Mutations in a 66-residue minibinder against an OsmC family protein

The target is an OsmC family protein from a Pseudobdellovibrionaceae bacterium.

Target sequence: MKLPLQFQVKCHSQSGIQKVWSIDSYGQQTLCAIPSEFGGPGGGLSPEDLFAQALTNCFIATFKVYAENSKLTFSDVQVDTNLTVNMNDNKKVTMHSCHFDIRLYQTPQPEKAELLIKKSFESGFILNSVKTELSYSLQICE

Starting binder sequence: GRYRRILYGYKKKSANLEEFLKEFYENHNVEKFYVEQYDDDDPNSDWVYLTVDAYFKTDEDAKNVQ

Predicted complex (target, then binder):
């Protein structure tokens, strides 16, 4: 891997909390909005949604790389992520904790899968670039 | 089936097994369950692990474990 690497994002928005906007990476646009919980219109991904997606995506990408390198196969991996926004000890609103409910289907090597999932959380770049308290549950399924 | 085996991982959580047992029972509709705590093989790891073997009261209850 050659470092440094750069990833670019473009964004624009009109004024007003009721105005949705879009965010673009390489022509792939995502509709964004302030969530109704914060007084916005909803109907698009909030910053909090995108944060949870980045963590989930980091896990998926990291785990798939570890699985490929270790010749671990499976038919599907499902992740249901729950990000909790809450106040910290300094009374500041933060991305406080995030839980990943992971279900891995039809792997011949369940013990290796458990190990590689542990390694994914220990080494994932985005997963290790946040102050958020992380946890997961893992079920190996048929 | 009503049986599930779940592995839980927690980063930098102060493990209190008694508190986990209480919360798991309160948050899930279980008939019985067994918990074992494991340390990471890496002594420098921040992670704490729990394995749960749970028998839920119904198949639907088992499907909803998180």
């Amino acid at each position: 891997m050659k470092l440094p690497l750069q990833f670019q994002v473009k964004c624009h928005s009109q004024s007003g909390i009721q105005k949705v906007w879009s965010i673009d990476s390489y022509g792939q646009q995502t509709l964004c909005a302030i969530p109704s919980e914060f007084g916005g219109p909803g109907g698009g991904l909030s910053p909090e949604d995108l944060f949870a997606q980045a963590l989930t995506n980091c896990f998926i990408a990291t785990f798939k790389v570890y699985a490929e390198n270790s010749k671990l196969t499976f038919s599907d991996v499902q992740v249901d992520t729950n990000l909790t926004v809450n106040m910290n000890d300094n009374k500041k609103v933060t991305m406080h904790s995030c839980h990943f409910d992971i279900r891995l289907y039809q792997t011949p090597q369940p013990e290796k899968a458990e190990l590689l999932i542990k390694k994914s959380f220990e080494s994932g770049f985005i997963l290790n670039s946040v102050k958020t308290e992380l946890s997961y549950s893992l079920q190996i399924c048929e | 089936g009503r049986y599930r085996r779940i592995l839980y991982g927690y980063k930098k959580k102060s493990a209190n097994l008694e508190e986990f047992l209480k919360e798991f029972y309160e948050n899930h509709n279980v008939e019985k369950f067994y918990v074992e705590q494991y340390d990471d093989d890496d002594p420098n790891s921040d992670w704490v692990y729990l394995t749960v073997d749970a028998y839920f009261k119904t198949d639907e209850d088992a499907k909803n474990v998180q």

All structures and binding outcomes described here are computed predictions, and none comes from a measurement.

Candidate 1 carries the binder mutations L7F/D40E and comes out far behind the starting design in the prediction. L7, in the binder's first strand, originally rests against target E114 and L138 and pairs with the L138 backbone, while binder loop residue D40 lies near the like-charged target E122. The mutant cannot be placed reliably. Phenylalanine may crowd the strand pairing, or the longer glutamate may bring the negative charges closer together.

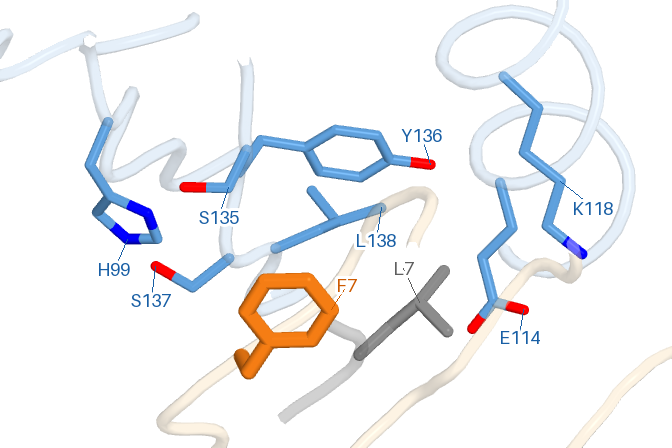
L7F overlaid on the earlier pose near target E114, K118 and L138, with the old side chain gray, the new one orange and target residues blue. The close-ups each come from a single predicted structure, whose polar contacts are dashed; the text counts only contacts that most of the models share.

Candidate 2, L21K/D41E/K63R, has much weaker predicted binding than the starting design. In the binder, L21 in the first helix and D41 in a loop have no lasting target contacts, and K63 in the second helix only grazes target R103. These sparse contacts do not explain why the mutant lacks a dependable binding mode.

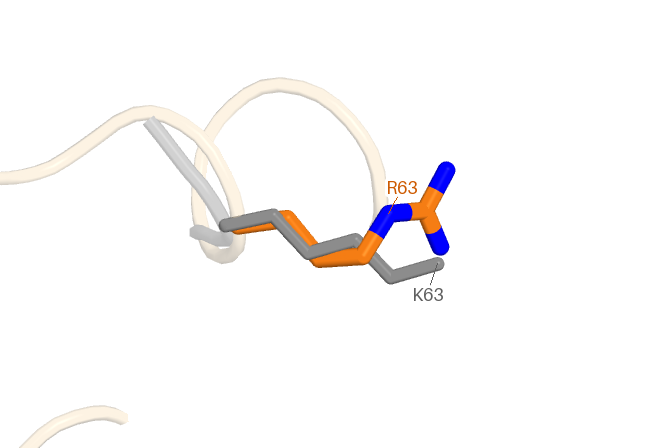
K63R overlaid on the earlier pose, with no target residue near enough to draw.

In candidate 3, Y8I/W47N is predicted to be severely damaging. Binder Y8 normally lies against target S137, and W47, in the binder's third strand, covers target F121, L134 and Y136. The modelled complex becomes uncertain. A small, polar asparagine is probably a poor match for that hydrophobic patch, although Y8I may contribute.

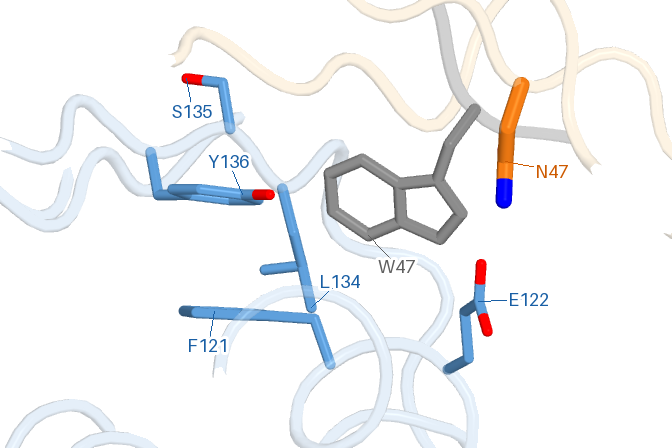
W47N beside target F121, L134 and Y136.

Candidate 4 combines D41E/T51I/K63R, which is predicted to be tolerated, with essentially no change. Binder positions 41 and 51, the latter in the third strand, make no consistent target contact before or after. R63 gains a backbone hydrogen bond with target R103, but without a net benefit the starting design remains the best design so far.

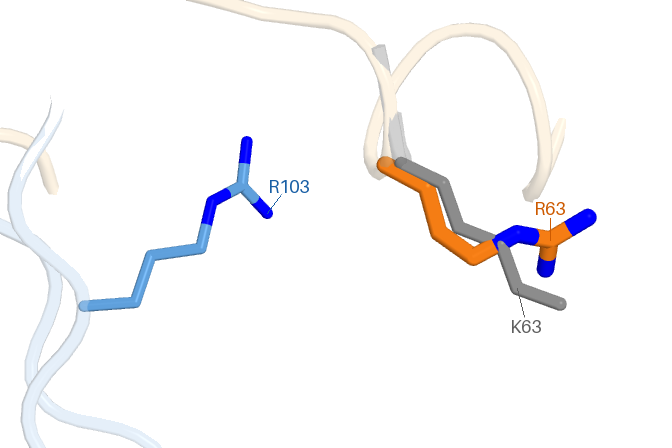
K63R beside target R103.

With D40S/Y49R, candidate 5 falls far behind in the prediction. Serine removes the negative charge near target E122, but arginine replaces a third-strand tyrosine that leans on target K118, and no clear binding mode remains. Trading an aromatic surface for a positive charge beside lysine plausibly outweighs any relief at binder position 40.

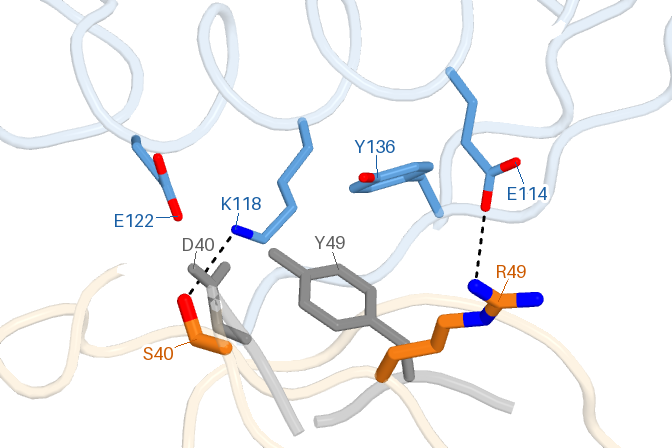
Y49R and D40S with target E114, K118, E122 and Y136.

Candidate 6 introduces R4E/I6L, and predicted binding is weaker. In the binder's first strand, E4 forms a hydrogen bond to target Q139, which R4 only brushes. L6 keeps the contact that I6 makes with target Q139 but loses the one with target S137. Isoleucine, branched near the backbone and well suited to strands, may fit better here, though the charge reversal could also matter.

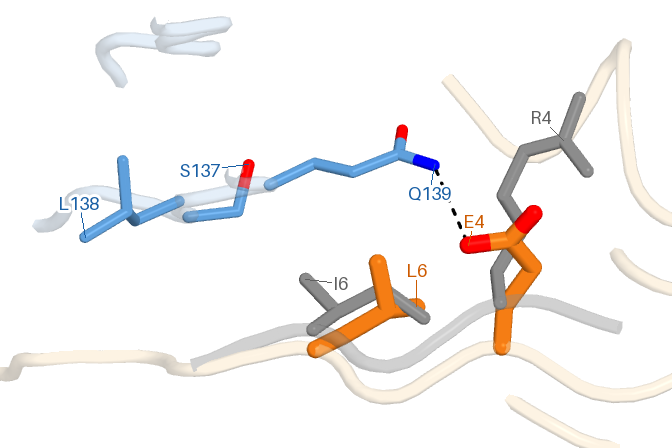
I6L and R4E beside target S137, L138 and Q139.

Candidate 7, R5Q/G9Q/Q66H, comes out far behind in the prediction. Binder R5 and the terminal Q66 start with only glancing contacts, whereas G9 pairs its backbone with that of target Y136. The mutant has no well-defined position on the target. Glycine may permit a close approach between the strands that a glutamine side chain obstructs.

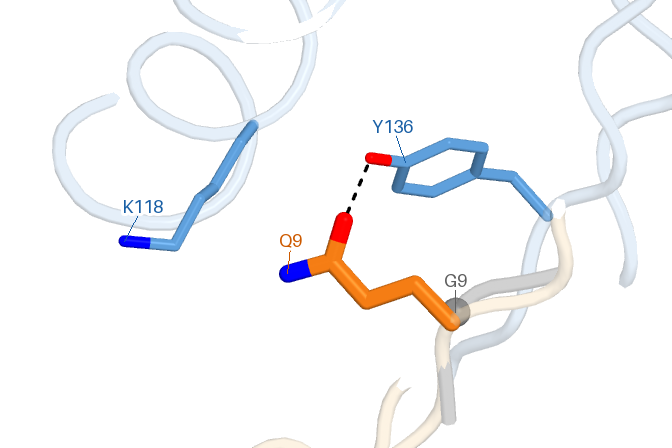
G9Q near target K118 and Y136.

For candidate 8, R5K/D40E, predicted binding is much weaker. Binder R5 initially skims target L138 and Q139, and D40 sits near target E122. Both mutations preserve charge, yet the binder is no longer placed reliably. D40E is shared with candidate 1, consistent with greater repulsion from a longer acidic side chain, but neither candidate isolates it.

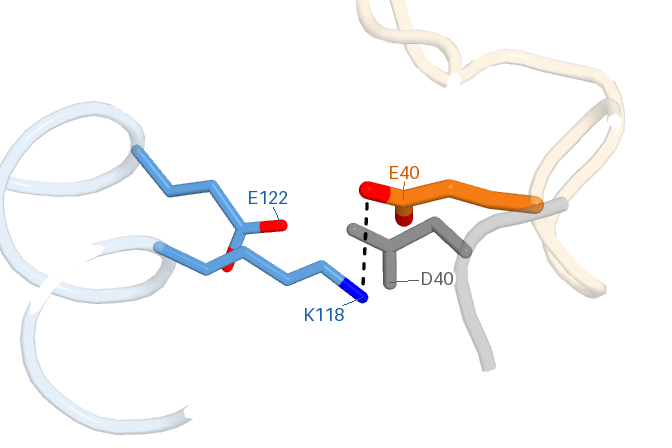
D40E near target K118 and E122.

Candidate 9 carries Y8L/Q66S, a pair predicted to be damaging. Before mutation, binder Y8 contacts target S137, and Q66 lightly meets target H99, D101 and S137. Afterwards the arrangement is uncertain. Together with candidate 3, this suggests that an aliphatic side chain may not replace the flat ring at binder position 8.

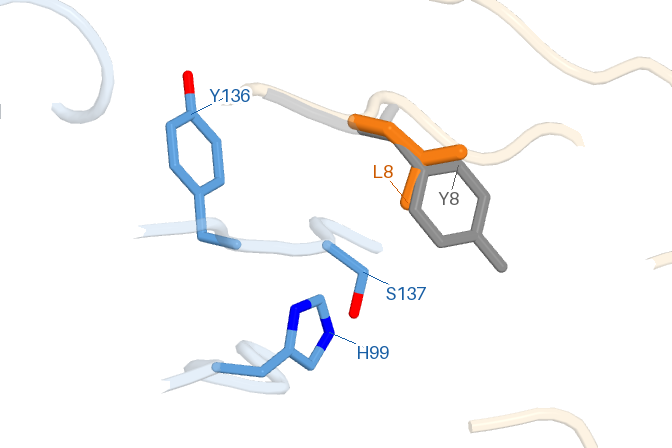
Y8L beside target H99, Y136 and S137.

Candidate 10, Y10F/W47D/V65K, comes out behind in the prediction. In the starting binder, Y10 lies against target S135, W47 covers the hydrophobic patch, and loop residue V65 has a backbone hydrogen bond with target R103. The mutant's contacts cannot be assigned with confidence. Aspartate beside target F121 and L134 seems the likeliest liability, since burying a charge without a partner is costly.

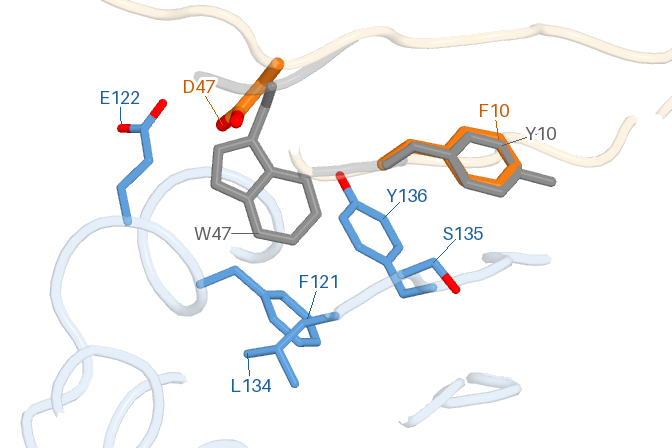
W47D and Y10F with target F121, L134, S135 and Y136.

In candidate 11, G1M/G9Y/W47D makes predicted binding much weaker. Binder G1 has no persistent target contact, but the other mutations add a bulky ring where G9 pairs with target Y136 and remove the tryptophan that covers the same residue. Either could explain the lack of a settled complex.

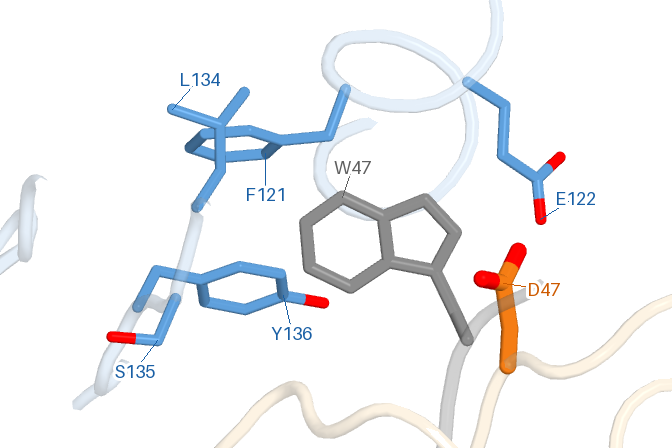
W47D overlaid on the earlier pose near target F121, L134 and Y136.

Candidate 12 has G9L/S45R, which is predicted to be highly damaging. Binder loop residue S45 originally just reaches target E122, where arginine might be expected to suit the charge. The mutant nevertheless finds no reliable placement, which points tentatively to leucine disturbing the backbone pairing with target Y136.

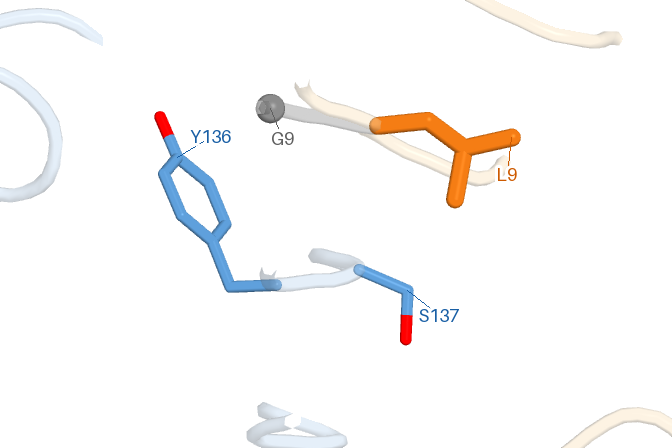
G9L overlaid on the earlier pose beside target Y136 and S137.

Candidate 13 joins Y8L/G9V and lands far behind in the prediction. These neighbouring binder positions normally supply packing against target S137 and backbone pairing with target Y136, and neither can be established for the mutant. Valine generally favors strands, so lack of room may matter more here than strand preference.

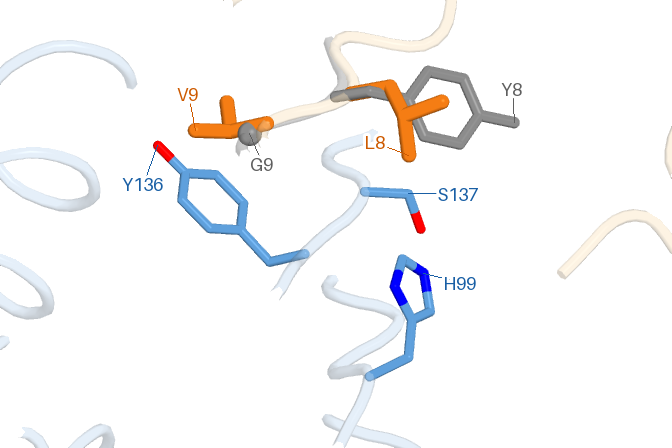
G9V and Y8L beside target H99, Y136 and S137.

With G9F/W47D, candidate 14 shows much weaker predicted binding. Binder G9 and W47 both engage target Y136, through backbone and side chain respectively, and their replacement leaves the complex poorly defined. Crowding and lost hydrophobic cover are both plausible causes. The starting design is still the best design so far.

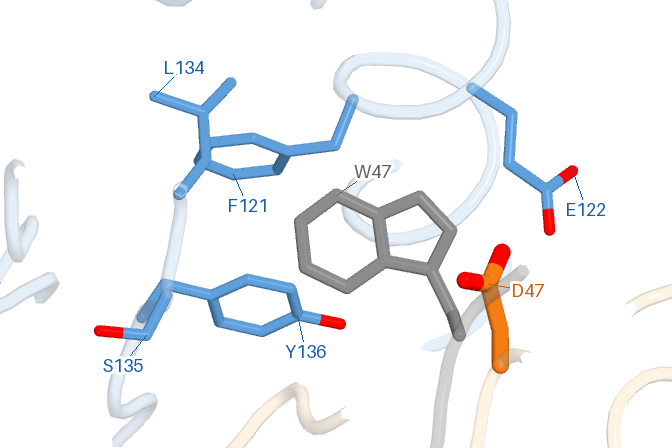
W47D overlaid on the earlier pose with target F121, E122, L134 and Y136.

Candidate 15, N44K/K63R, comes out ahead in the prediction. Binder loop position 44 has no stable target contact with either side chain, while R63 turns a marginal contact with target R103 into a backbone hydrogen bond. That bond also appears in candidate 4 without a net gain, so the contacts alone do not explain the result. Both mutations are carried forward in the new best design so far.

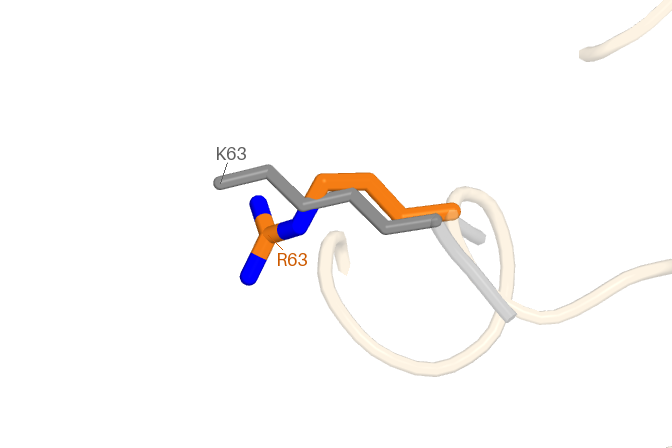
K63R, with no target residue near enough to draw.

Candidate 16 adds R4Q/Y10H/R63V to candidate 15, and predicted binding is much weaker. Beforehand, binder R4 grazes target Q139, Y10 rests on target S135, and R63 has its backbone hydrogen bond with target R103. The mutant's placement is uncertain. Histidine may cover the target strand less well, and valine may unsettle the binder's second helix, but these effects cannot be separated.

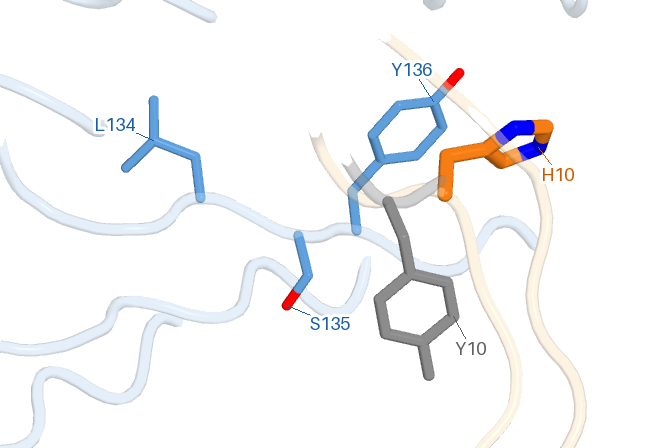
Y10H beside target L134, S135 and Y136.

Candidate 17 adds A15V/L21K/Y38A to candidate 15, a combination predicted to be advantageous. Binder positions 15, in a loop, and 21 remain without regular target contacts, and Y38A removes a loop hydrogen bond to target K118. Elsewhere, binder R5 gains a salt bridge with target E114, W47 gains packing against target E122, and Y49 against target Y136. Removing the large tyrosine may let the binder settle closer to the target helix, though no mutation is isolated. All three are carried forward in the best design so far.

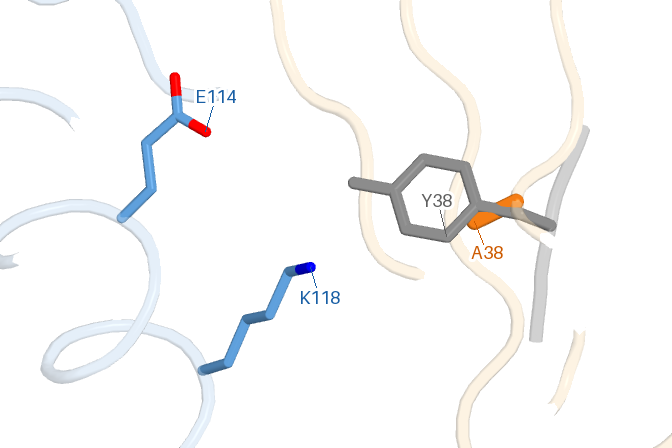
Y38A near target E114 and K118.

Candidate 18, R4Y/V65Q, comes out behind candidate 17 in the prediction. Binder Y4 packs against target Q139, which R4 hardly reaches. Q65 also packs against and hydrogen bonds to that residue, but the backbone hydrogen bonds of V65 with target R103 and Q139 disappear. Binder Q66 gains a hydrogen bond to target D80, while I6 loses contact with target S137 and Y49 with target Y136. The new peripheral contacts appear to come at the expense of central packing.

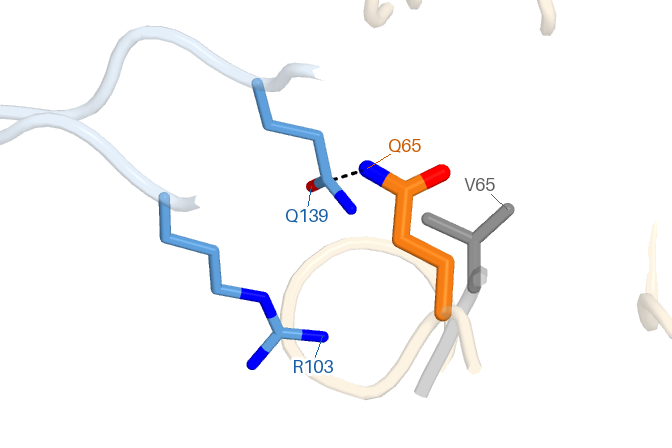
V65Q beside target R103 and Q139.

For candidate 19, L7Y/Y8M, predicted binding is weaker than for candidate 17. Binder Y7 retains packing against target E114 and L138 and the backbone pairing, but lacks the contact of L7 with target K118. M8 still meets target S137. The salt bridge from binder R5 to target E114 is lost, as is packing of I6 against target S137 and W47 against target E122. The altered side chains may shift the binder enough to loosen surrounding contacts.

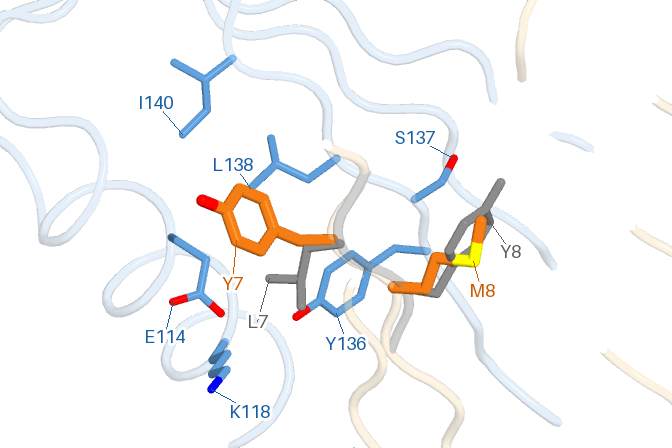
L7Y and Y8M with target E114, K118, S137 and L138.

The best design overall is candidate 17, which carries A15V/L21K/Y38A/N44K/K63R. It comes out far ahead of the starting design in the prediction, and its interface is modelled with confidence.

Final binder sequence: GRYRRILYGYKKKSVNLEEFKKEFYENHNVEKFYVEQADDDDPKSDWVYLTVDAYFKTDEDARNVQ

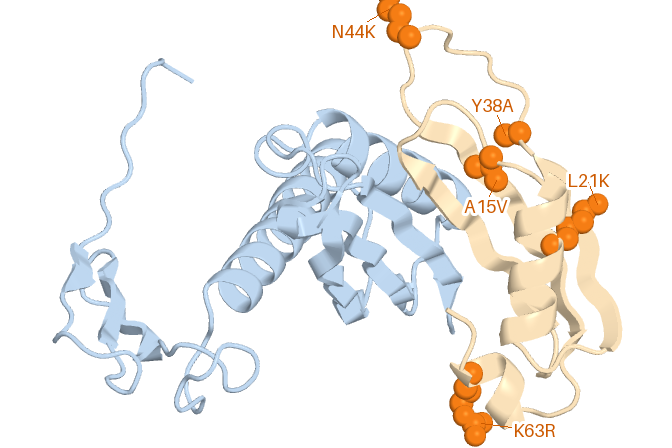
The final complex, with the target pale blue, the binder pale orange and side chains that differ from the start as orange spheres.

The predictions favor a binder strand that pairs with the target strand spanning L134 to Q139, through backbone hydrogen bonds from binder L7, G9 and K11 to target L138, Y136 and L134, respectively. Along the binder strand, they favor arginine at 5 for the salt bridge with target E114, isoleucine at 6, leucine at 7, tyrosines at 8 and 10 over target S137 and S135, glycine at 9, and lysine at 11, which hydrogen bonds to target N128. Beside this strand, large aromatic residues suit binder positions 47 and 49, with tryptophan covering target F121, E122, L134 and Y136, and tyrosine lying against target K118 and Y136 while hydrogen bonding to target E122. Binder R63 and V65 add backbone hydrogen bonds with target R103, and a small residue at binder position 38 is compatible with fuller packing.

Because the mutations come in groups, these individual preferences remain inferences. The predictions disfavor designs that add a side chain at binder position 9, put a small polar or acidic residue at 47, place arginine at 49 or glutamate at 40 near like charges on the target, or gain contacts around target Q139 while giving up packing at the centre of the interface.